Designing a minibinder against Sulfurisphaera tokodaii phosphoribosyl-AMP cyclohydrolase

The chemical problem at this site is a mixed surface. On phosphoribosyl-AMP cyclohydrolase from Sulfurisphaera tokodaii, aromatic and aliphatic side chains lie among charged groups and glycine-containing loops. Covering nonpolar surface generally helps a binder, but any polar group that loses its water along the way needs a new partner.

Target sequence: MKLSENEASKLIEKLWFRHTDSTIIAVLQDYKTKEVLMVGHMNREAVFKTLTTGYVHFWSLSRKKLWLKGETSGHFQLVEDFKIDCDGDAMVFLVKSVGPVCHTGNRSCFYRNFSDLI

Starting binder, 65 residues: GFGEVEFSEEDRELERELRRLLRRAKAEGREEEAAKEIARRIRRRFPGEIEKFYEMMYRILEVLQ

The predicted pose of the binder on its target:
């Protein structure tokens, strides 16, 4: 899914970049299973590039850089759909994944259960 | 920014080659491995030219859409 630049800009006006480095929270969810895969941060540029290219981009808080999810690993995340929360400070992206989402090789970054931590 | 990125004829030939590579890999279920190699080749072609790297990546990745 790709938006035009005008559509993306209008949607971004509905967002509240209230978090560190002027970001929103972005949740990746599998478009078929609805499994939560990953959580990251997006600044205005990250949202704009995600919406206009159809590939998930994040803003790295630690590196202070935009990054295309998968640019090193090949584990690209294709946007199928998205939702904006009621306050506009978070988004959920329904994604189709190329390979596992997590850098650990797991399908999801959310693989540690309560019982694994005790 | 949305500055225009210009590609030479040689760059466009590389793009066509890499698109074919990714299309074949997709058919064989190897798109992850291929995408990683493609990104490496584009970084070598355009060292330090981040806008050209992303623009060429987007053109090639269209194969997966």
């Amino acid at each position: 899914m790709k938006l035009s630049e005008n559509e993306a800009s209008k949607l971004i006006e509905k967002l509240w970049f209230r978090h560190t480095d002027s970001t929103i929270i972005a949740v990746l969810q599998d478009y078929k299973t609805k499994e939560v895969l990953m959580v990251g941060h997006m600044n205005r540029e990250a949202v704009f590039k995600t919406l206009t290219t159809g590939y998930v981009h994040f803003w790295s808080l630690s590196r202070k850089k935009l990054w295309l999810k998968g640019e090193t690993s090949g584990h690209f995340q294709l946007v199928e759909d998205f939702k904006i929360d009621c306050d506009g400070d978070a988004m959920v992206f329904l994604v189709k994944s190329v390979g596992p989402v997590c850098h650990t090789g797991n399908r999801s970054c959310f693989y540690r259960n309560f019982s694994d931590l005790i | 920014g949305f500055g225009e990125v210009e590609f030479s004829e040689e760059d466009r030939e590389l793009e066509r080659e890499l698109r074919r590579l990714l299309r074949r890999a997709k058919a064989e279920g190897r798109e992850e491995e291929a995408a990683k190699e493609i990104a490496r080749r584009i970084r070598r072609r355009f060292p330090g030219e981040i806008e050209k790297f992303y623009e060429m990546m987007y053109r090639i990745l269209e194969v997966l859409q």

Both the structures and the changes in binding described here come from a model that predicts and scores the complex, and none is a laboratory measurement. Each variant is built on and compared with the working design, meaning the best one so far. At first that is the starting binder, which the model cannot place on the target with confidence.

Variant 1. F2W in the binder's N-terminal loop and Y54H in helix 3 leave computed binding about where it was. One aromatic side chain grows, while the other becomes smaller and more polar. Neither sequence docks convincingly, so there are no contacts to compare, and the starting binder stays.

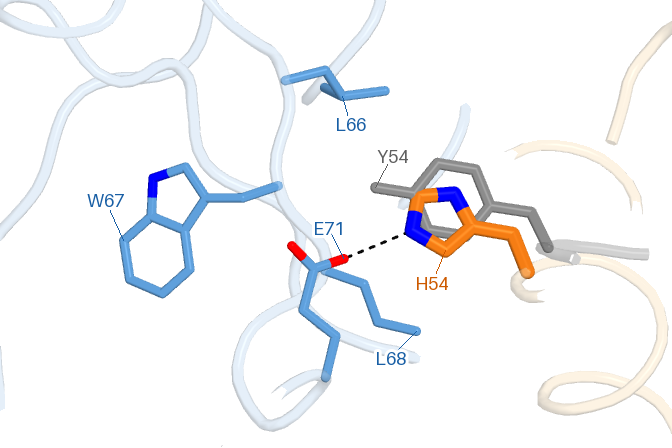
Binder edit Y54H beside target L66, W67, L68 and E71, with the old side chain gray, the new one orange and target residues blue. Here and below, any dashes link polar atoms that lie close in one sampled model; the text follows the consensus of the predictions, so the two can differ.

Variant 2. R43N in helix 2, together with Q65T at the C-terminus, is computed to be unfavorable. Both side chains get shorter and a positive charge disappears. Without a reliable placement before or after, the decline has no structural explanation. Both edits are dropped.

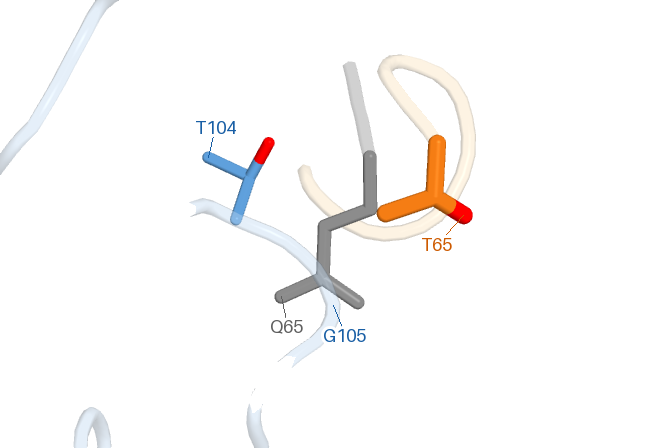
Binder edit Q65T near target T104 and G105, with the old binder laid onto the new pose.

Variant 3. With Y54L and L61K, both in helix 3, computed binding goes down. Removing a ring and exchanging leucine for a charged residue may leave less nonpolar surface to offer, but the docking remains too uncertain to check that. The working design is unchanged.

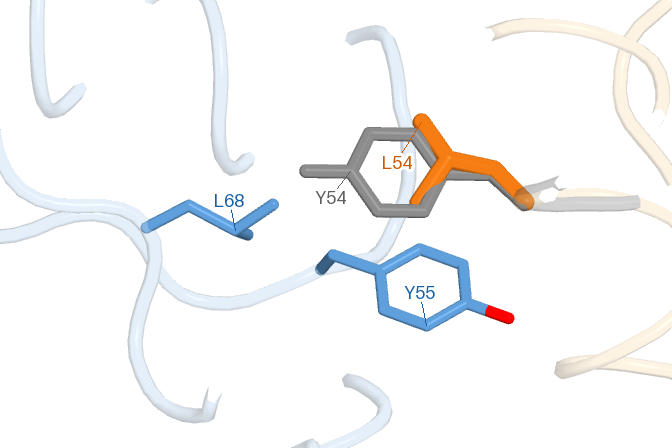
Binder edit Y54L near target Y55 and L68, with the old binder superposed on the new pose.

Variant 4. F2W alone is about level with the working design by the score. A larger ring in this loop is not enough to give the binder a definite position, and F2 stays.

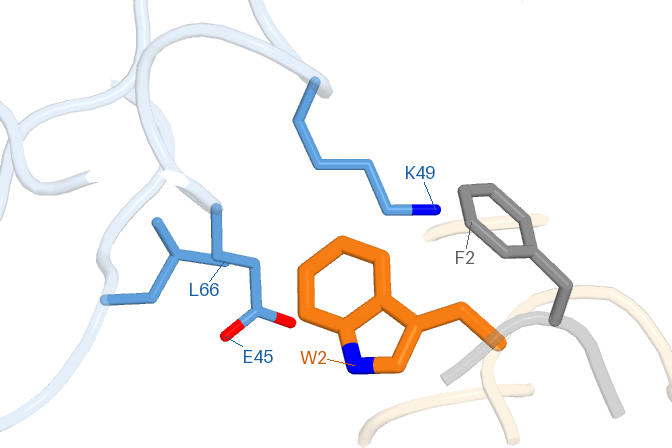
Binder edit F2W near target E45, K49 and L66, with the old binder laid onto the new pose.

Variant 5. E13A in helix 1 plus Y54W in helix 3 is computed to be favorable. The binder now docks confidently, with W54 lying against target K49, L66, W67 and L68 and hydrogen bonding to target E71. Tryptophan suits such a spot because its indole combines a broad nonpolar face with an NH donor. Binder A13 makes no consistent contact, so W54 is the likelier cause, though this pair does not separate the two. Both edits are carried forward.

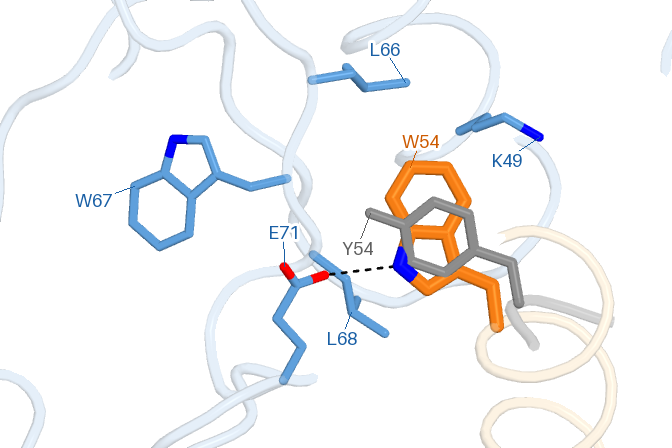
Binder edit Y54W among target K49, L66, W67, L68 and E71.

Variant 6. R43K makes no appreciable difference to computed binding. The arginine in helix 2 donates a hydrogen bond to the backbone of target E71, whereas lysine only grazes target E71 and T72. That bond appears dispensable, at least when a long, positive side chain remains. The working design keeps R43.

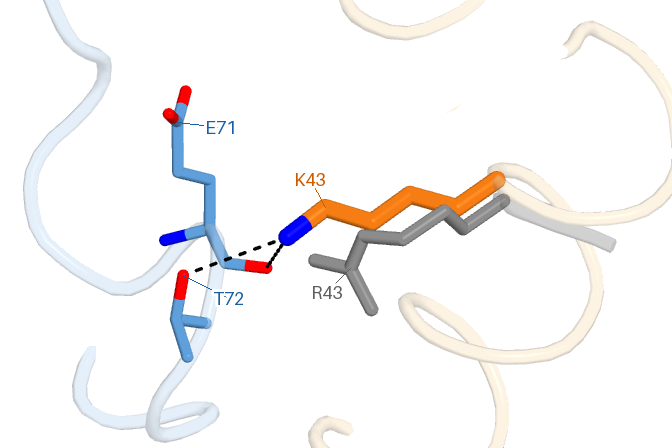
Binder edit R43K next to target E71 and T72.

Variant 7. The combination of A35S in helix 2 and E62V in helix 3 is inferior by the score. Beforehand, binder A35 rests on target G74 and F76, and the backbone of binder E62 hydrogen bonds to target Y55. Afterward the model has no dependable placement. Serine may bring a hydroxyl into a tight nonpolar contact, and valine is a poorer helix former than glutamate. Either could be responsible, and neither is kept.

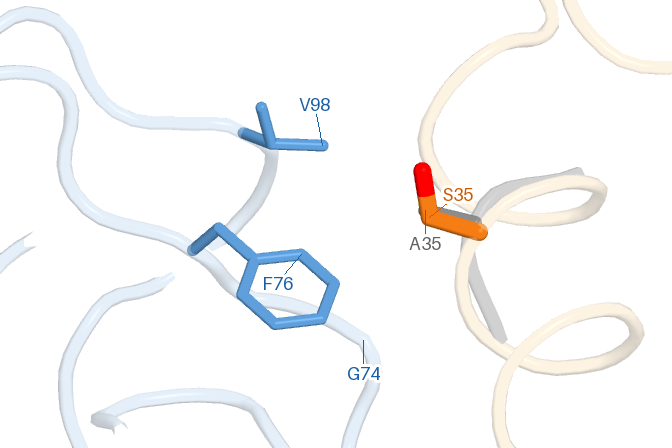
Binder edit A35S near target G74, F76 and V98.

Variant 8. W54A sends computed binding sharply down. A methyl group cannot reproduce the indole's contacts with target K49, L66, W67 and L68 or its hydrogen bond to target E71, and confident docking disappears. Because this is a single edit, it is good evidence that W54 anchors the modelled complex. The tryptophan stays.

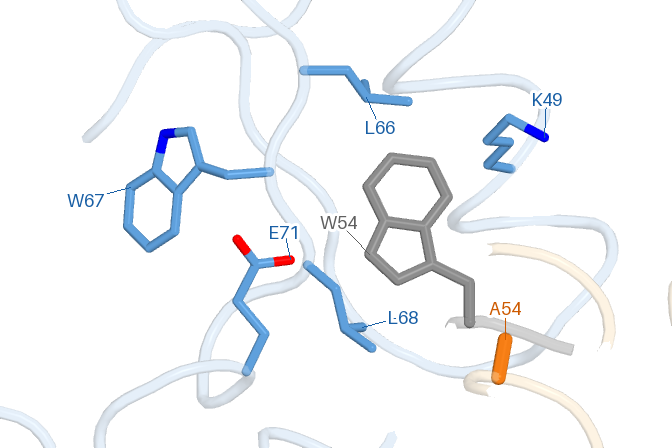
Binder edit W54A with target K49, L66, W67, L68 and E71.

Variant 9. A39V in helix 2 sends computed binding sharply up. Alanine hardly reaches target E71, while valine sits against target T72 and F76, so its two extra methyl groups probably fill a gap. Other contacts shift too. Binder K36 moves from target S73 to H75, and binder Q65 gains contact with target K2 and a hydrogen bond to the backbone of target T53. Target Y55 loses its contact with binder Y58 and its hydrogen bond with the backbone of binder E62. V39 joins the working design.

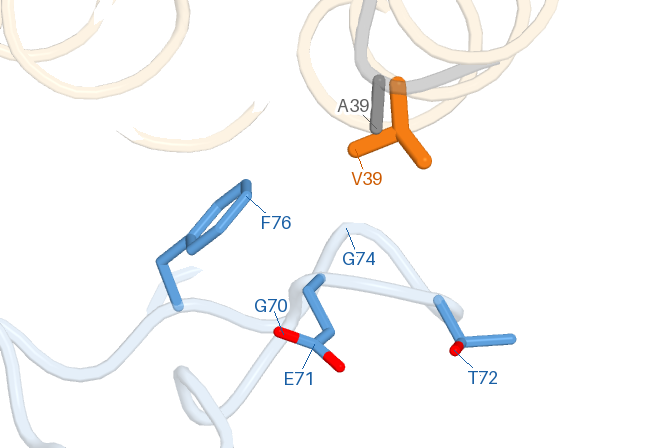
Binder edit A39V beside target G70, E71, T72, G74 and F76.

Variant 10. A35R with L61P is computed to be strongly unfavorable. In the working design, A35 fits against target G74 and F76, while L61 touches target Y55 and F76 and hydrogen bonds to Y55 through its own backbone. The variant cannot be placed reliably. Arginine is probably too large for the alanine's space, and proline tends to disrupt a helix, but their shares of the damage are unknown. Both are discarded.

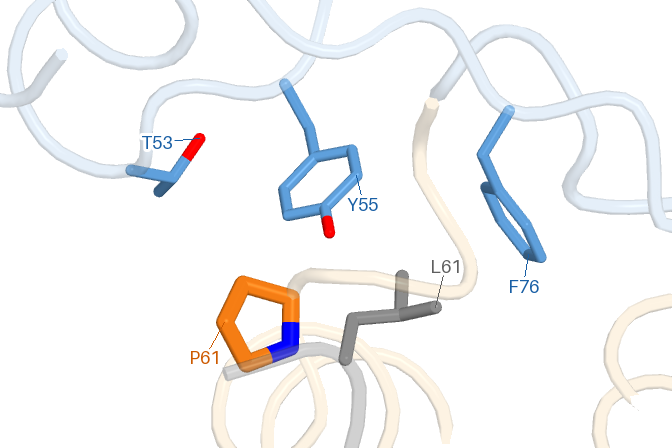
Binder edit L61P near target T53, Y55 and F76, with the variant laid onto the earlier design's pose.

Variant 11. E6P is essentially neutral by the score. Neither residue makes lasting contact with the target from this position in the N-terminal loop, and a loop away from the interface can plausibly accommodate proline's rigid backbone. The edit is not adopted.

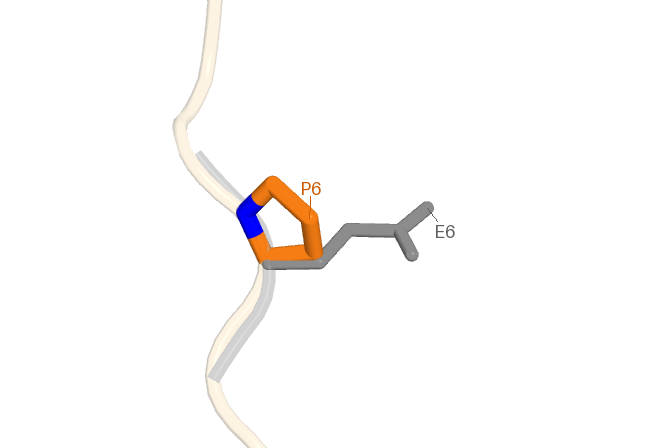
Binder edit E6P, with no target residue close enough to be drawn.

Variant 12. Pairing W54H with L61W in helix 3 gives a far inferior design by the score. It no longer docks with confidence. Histidine is aromatic and can donate a hydrogen bond, but it may be too small to cover target K49, L66, W67 and L68 while reaching E71. Tryptophan may also crowd the place where leucine meets target Y55 and F76. The effects cannot be separated, and binder W54 and L61 remain.

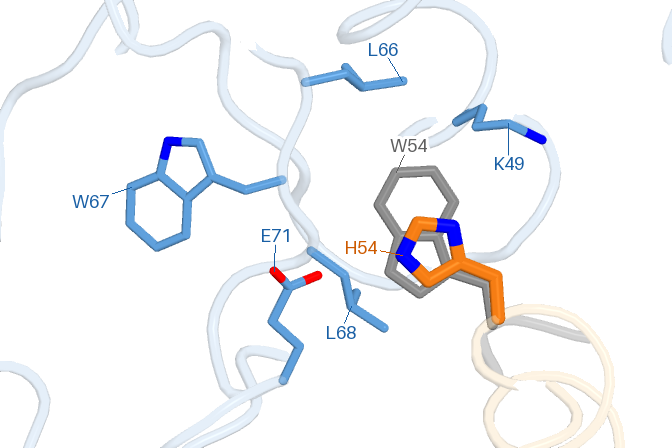
Binder edit W54H near target K49, L66, W67, L68 and E71, with the variant superposed on the earlier design's pose.

Variant 13. With F2P and R43A, computed binding goes a long way down. Binder position 2 has no steady contact on either side of this comparison, while position 43 loses its hydrogen bond to the backbone of target E71. Binder Q65 also leaves target K2 and L78, although binder W54 gains target H57 and binder Y58 and E62 regain their links to target Y55. Since R43K gives up the same hydrogen bond at no evident cost, that bond alone is a poor explanation. The lost length or charge, the proline, or the shifted interface could each matter. Neither edit is kept.

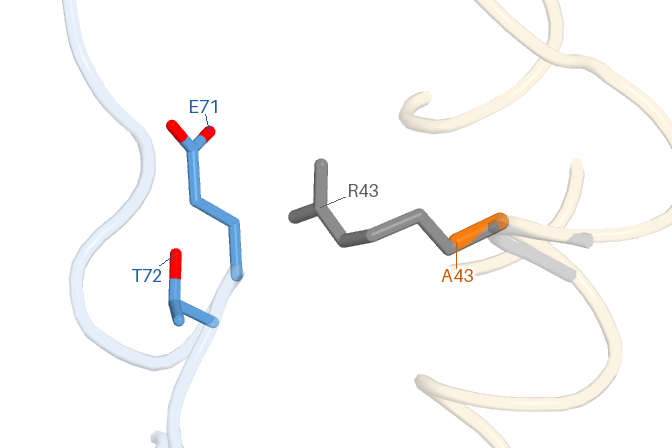
Binder edit R43A next to target E71 and T72.

Variant 14. G1S at the N-terminus and I42L in helix 2 yield a superior design by the score. Neither position contacts the target consistently, before or after, so direct contacts do not explain the gain. Elsewhere, binder V39 adds target E71 and binder W54 adds target H57, while binder R43 loses its hydrogen bond to the E71 backbone. Leucine might improve the helix or the binder's internal packing, but that is a guess. Both edits enter the working design.

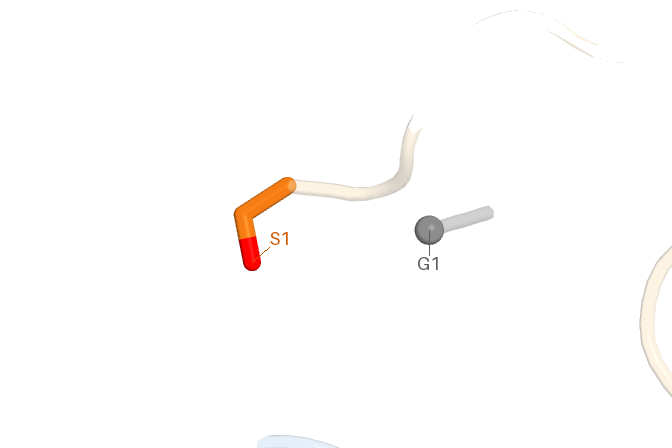
Binder edit G1S, with the old binder laid onto the new pose and no target residue near enough to draw.

Variant 15. F53Y and Y58L, both in helix 3, are together computed to be unfavorable. Binder Y53 keeps the contact with target E71 and adds a hydrogen bond to its backbone. Binder L58 retains target T53 and L68 and picks up Y55, but gives up the tyrosine's packing and hydrogen bond with target H57. Binder W54 also loses target K49 and H57 while gaining packing against E71, which binder V39 no longer touches. The losses around H57 plausibly outweigh the new bond, though neither edit is tested alone. Both are set aside.

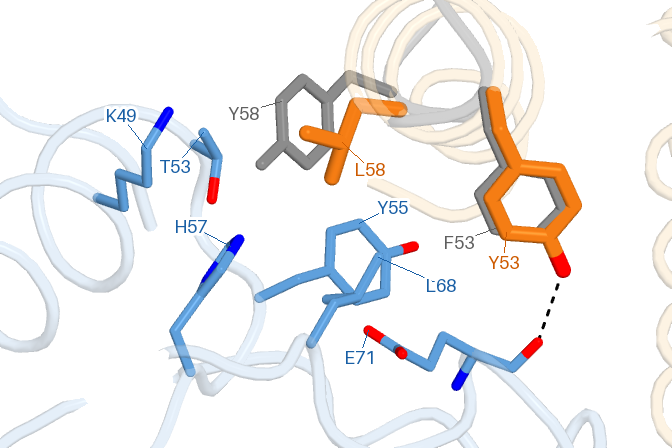
Binder edits Y58L and F53Y with target K49, T53, Y55, H57, L68 and E71.

Variant 16. Computed binding goes down with W54I and Q65L. Where tryptophan spans target K49, H57, L66, W67 and L68 and bonds to E71, isoleucine only brushes L68 and E71. At the binder's C-terminus, leucine keeps target K2 and Y55 and trades L78 for G54, but it cannot make glutamine's hydrogen bond to the target T53 backbone. Binder F53 also loses contact with target E71. Each edit removes a hydrogen bond donor, suggesting that nonpolar character alone is not enough. The working design stands.

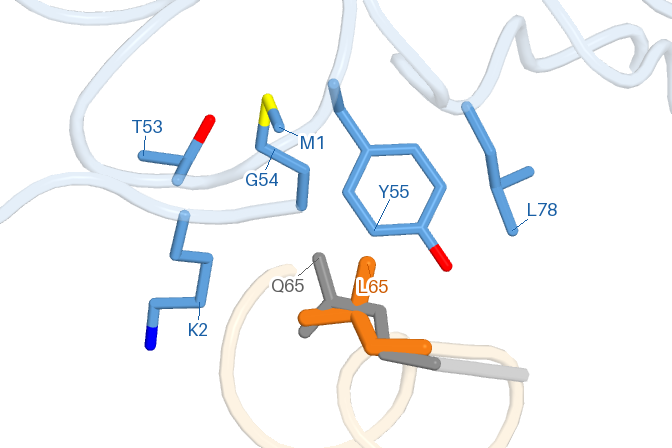
Binder edit Q65L near target M1, K2, T53, G54, Y55 and L78.

Variant 17. W54K is inferior by the score. Lysine might seem a natural partner for target E71, yet it only skims that residue and target L66 and W67. The indole's broad packing and its hydrogen bond are both gone, presumably because a narrow, flexible chain cannot stand in for a flat ring system. W54 is retained.

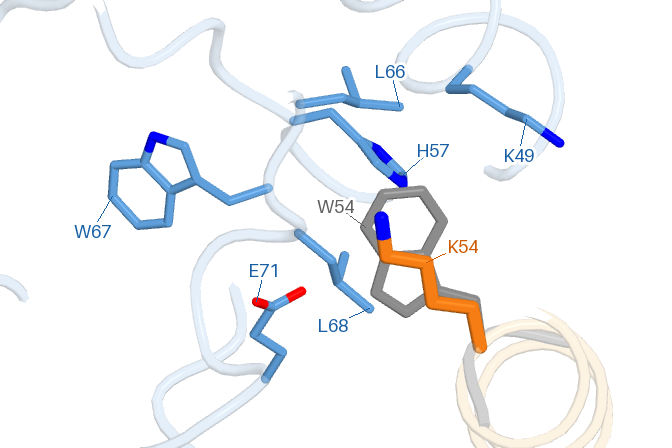
Binder edit W54K among target K49, H57, L66, W67, L68 and E71.

The best design overall is variant 14, which carries G1S, E13A, A39V, I42L and Y54W. It is far superior to the start by the score, and its interface is predicted with confidence.

Final sequence: SFGEVEFSEEDRALERELRRLLRRAKAEGREEEAAKEIVRRLRRRFPGEIEKFWEMMYRILEVLQ

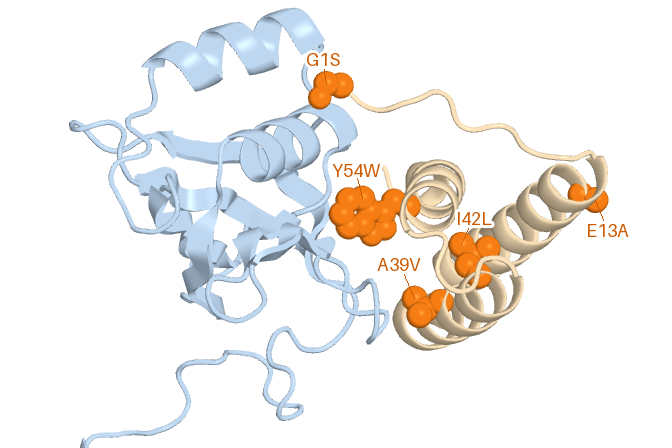
The whole final complex, with the target pale blue, the binder pale orange and the side chains that differ from the start as orange spheres.

The predictions favor a binder that meets this target with helices 2 and 3. The clearest requirement is tryptophan at binder position 54, covering target K49, H57, L66, W67 and L68 while hydrogen bonding to E71. Along the same helix, binder Y58 offers a ring to target T53, H57 and L68 and a hydrogen bond to H57, and binder L61 supplies a medium-sized aliphatic group for target Y55 and F76. The support for those two comes from paired edits and is less certain. Binder F53 on target E71 and binder M57 on target F76 extend this face.

On helix 2, the predictions favor compact nonpolar side chains around target F76, with valine much preferred to alanine at binder position 39 and alanine probably suiting position 35. The rim is mostly polar. Binder E32 hydrogen bonds to target H75, which binder K36 also touches, binder E62 forms a salt bridge with target K2, and binder Q65 bonds to the backbone of target T53. In the final model, binder F2 also lies against target K49.

The edits to avoid most clearly are those that replace binder W54 with a small or flexible side chain. With the caution due to paired edits, the predictions also disfavor polar or bulky residues at binder position 35, lysine, proline or tryptophan at 61, leucine at 58 or 65, and short side chains at 43, where lysine is tolerated. A single hydrogen bond gained or lost is a poor guide here, so judge an edit by how the whole modelled interface responds.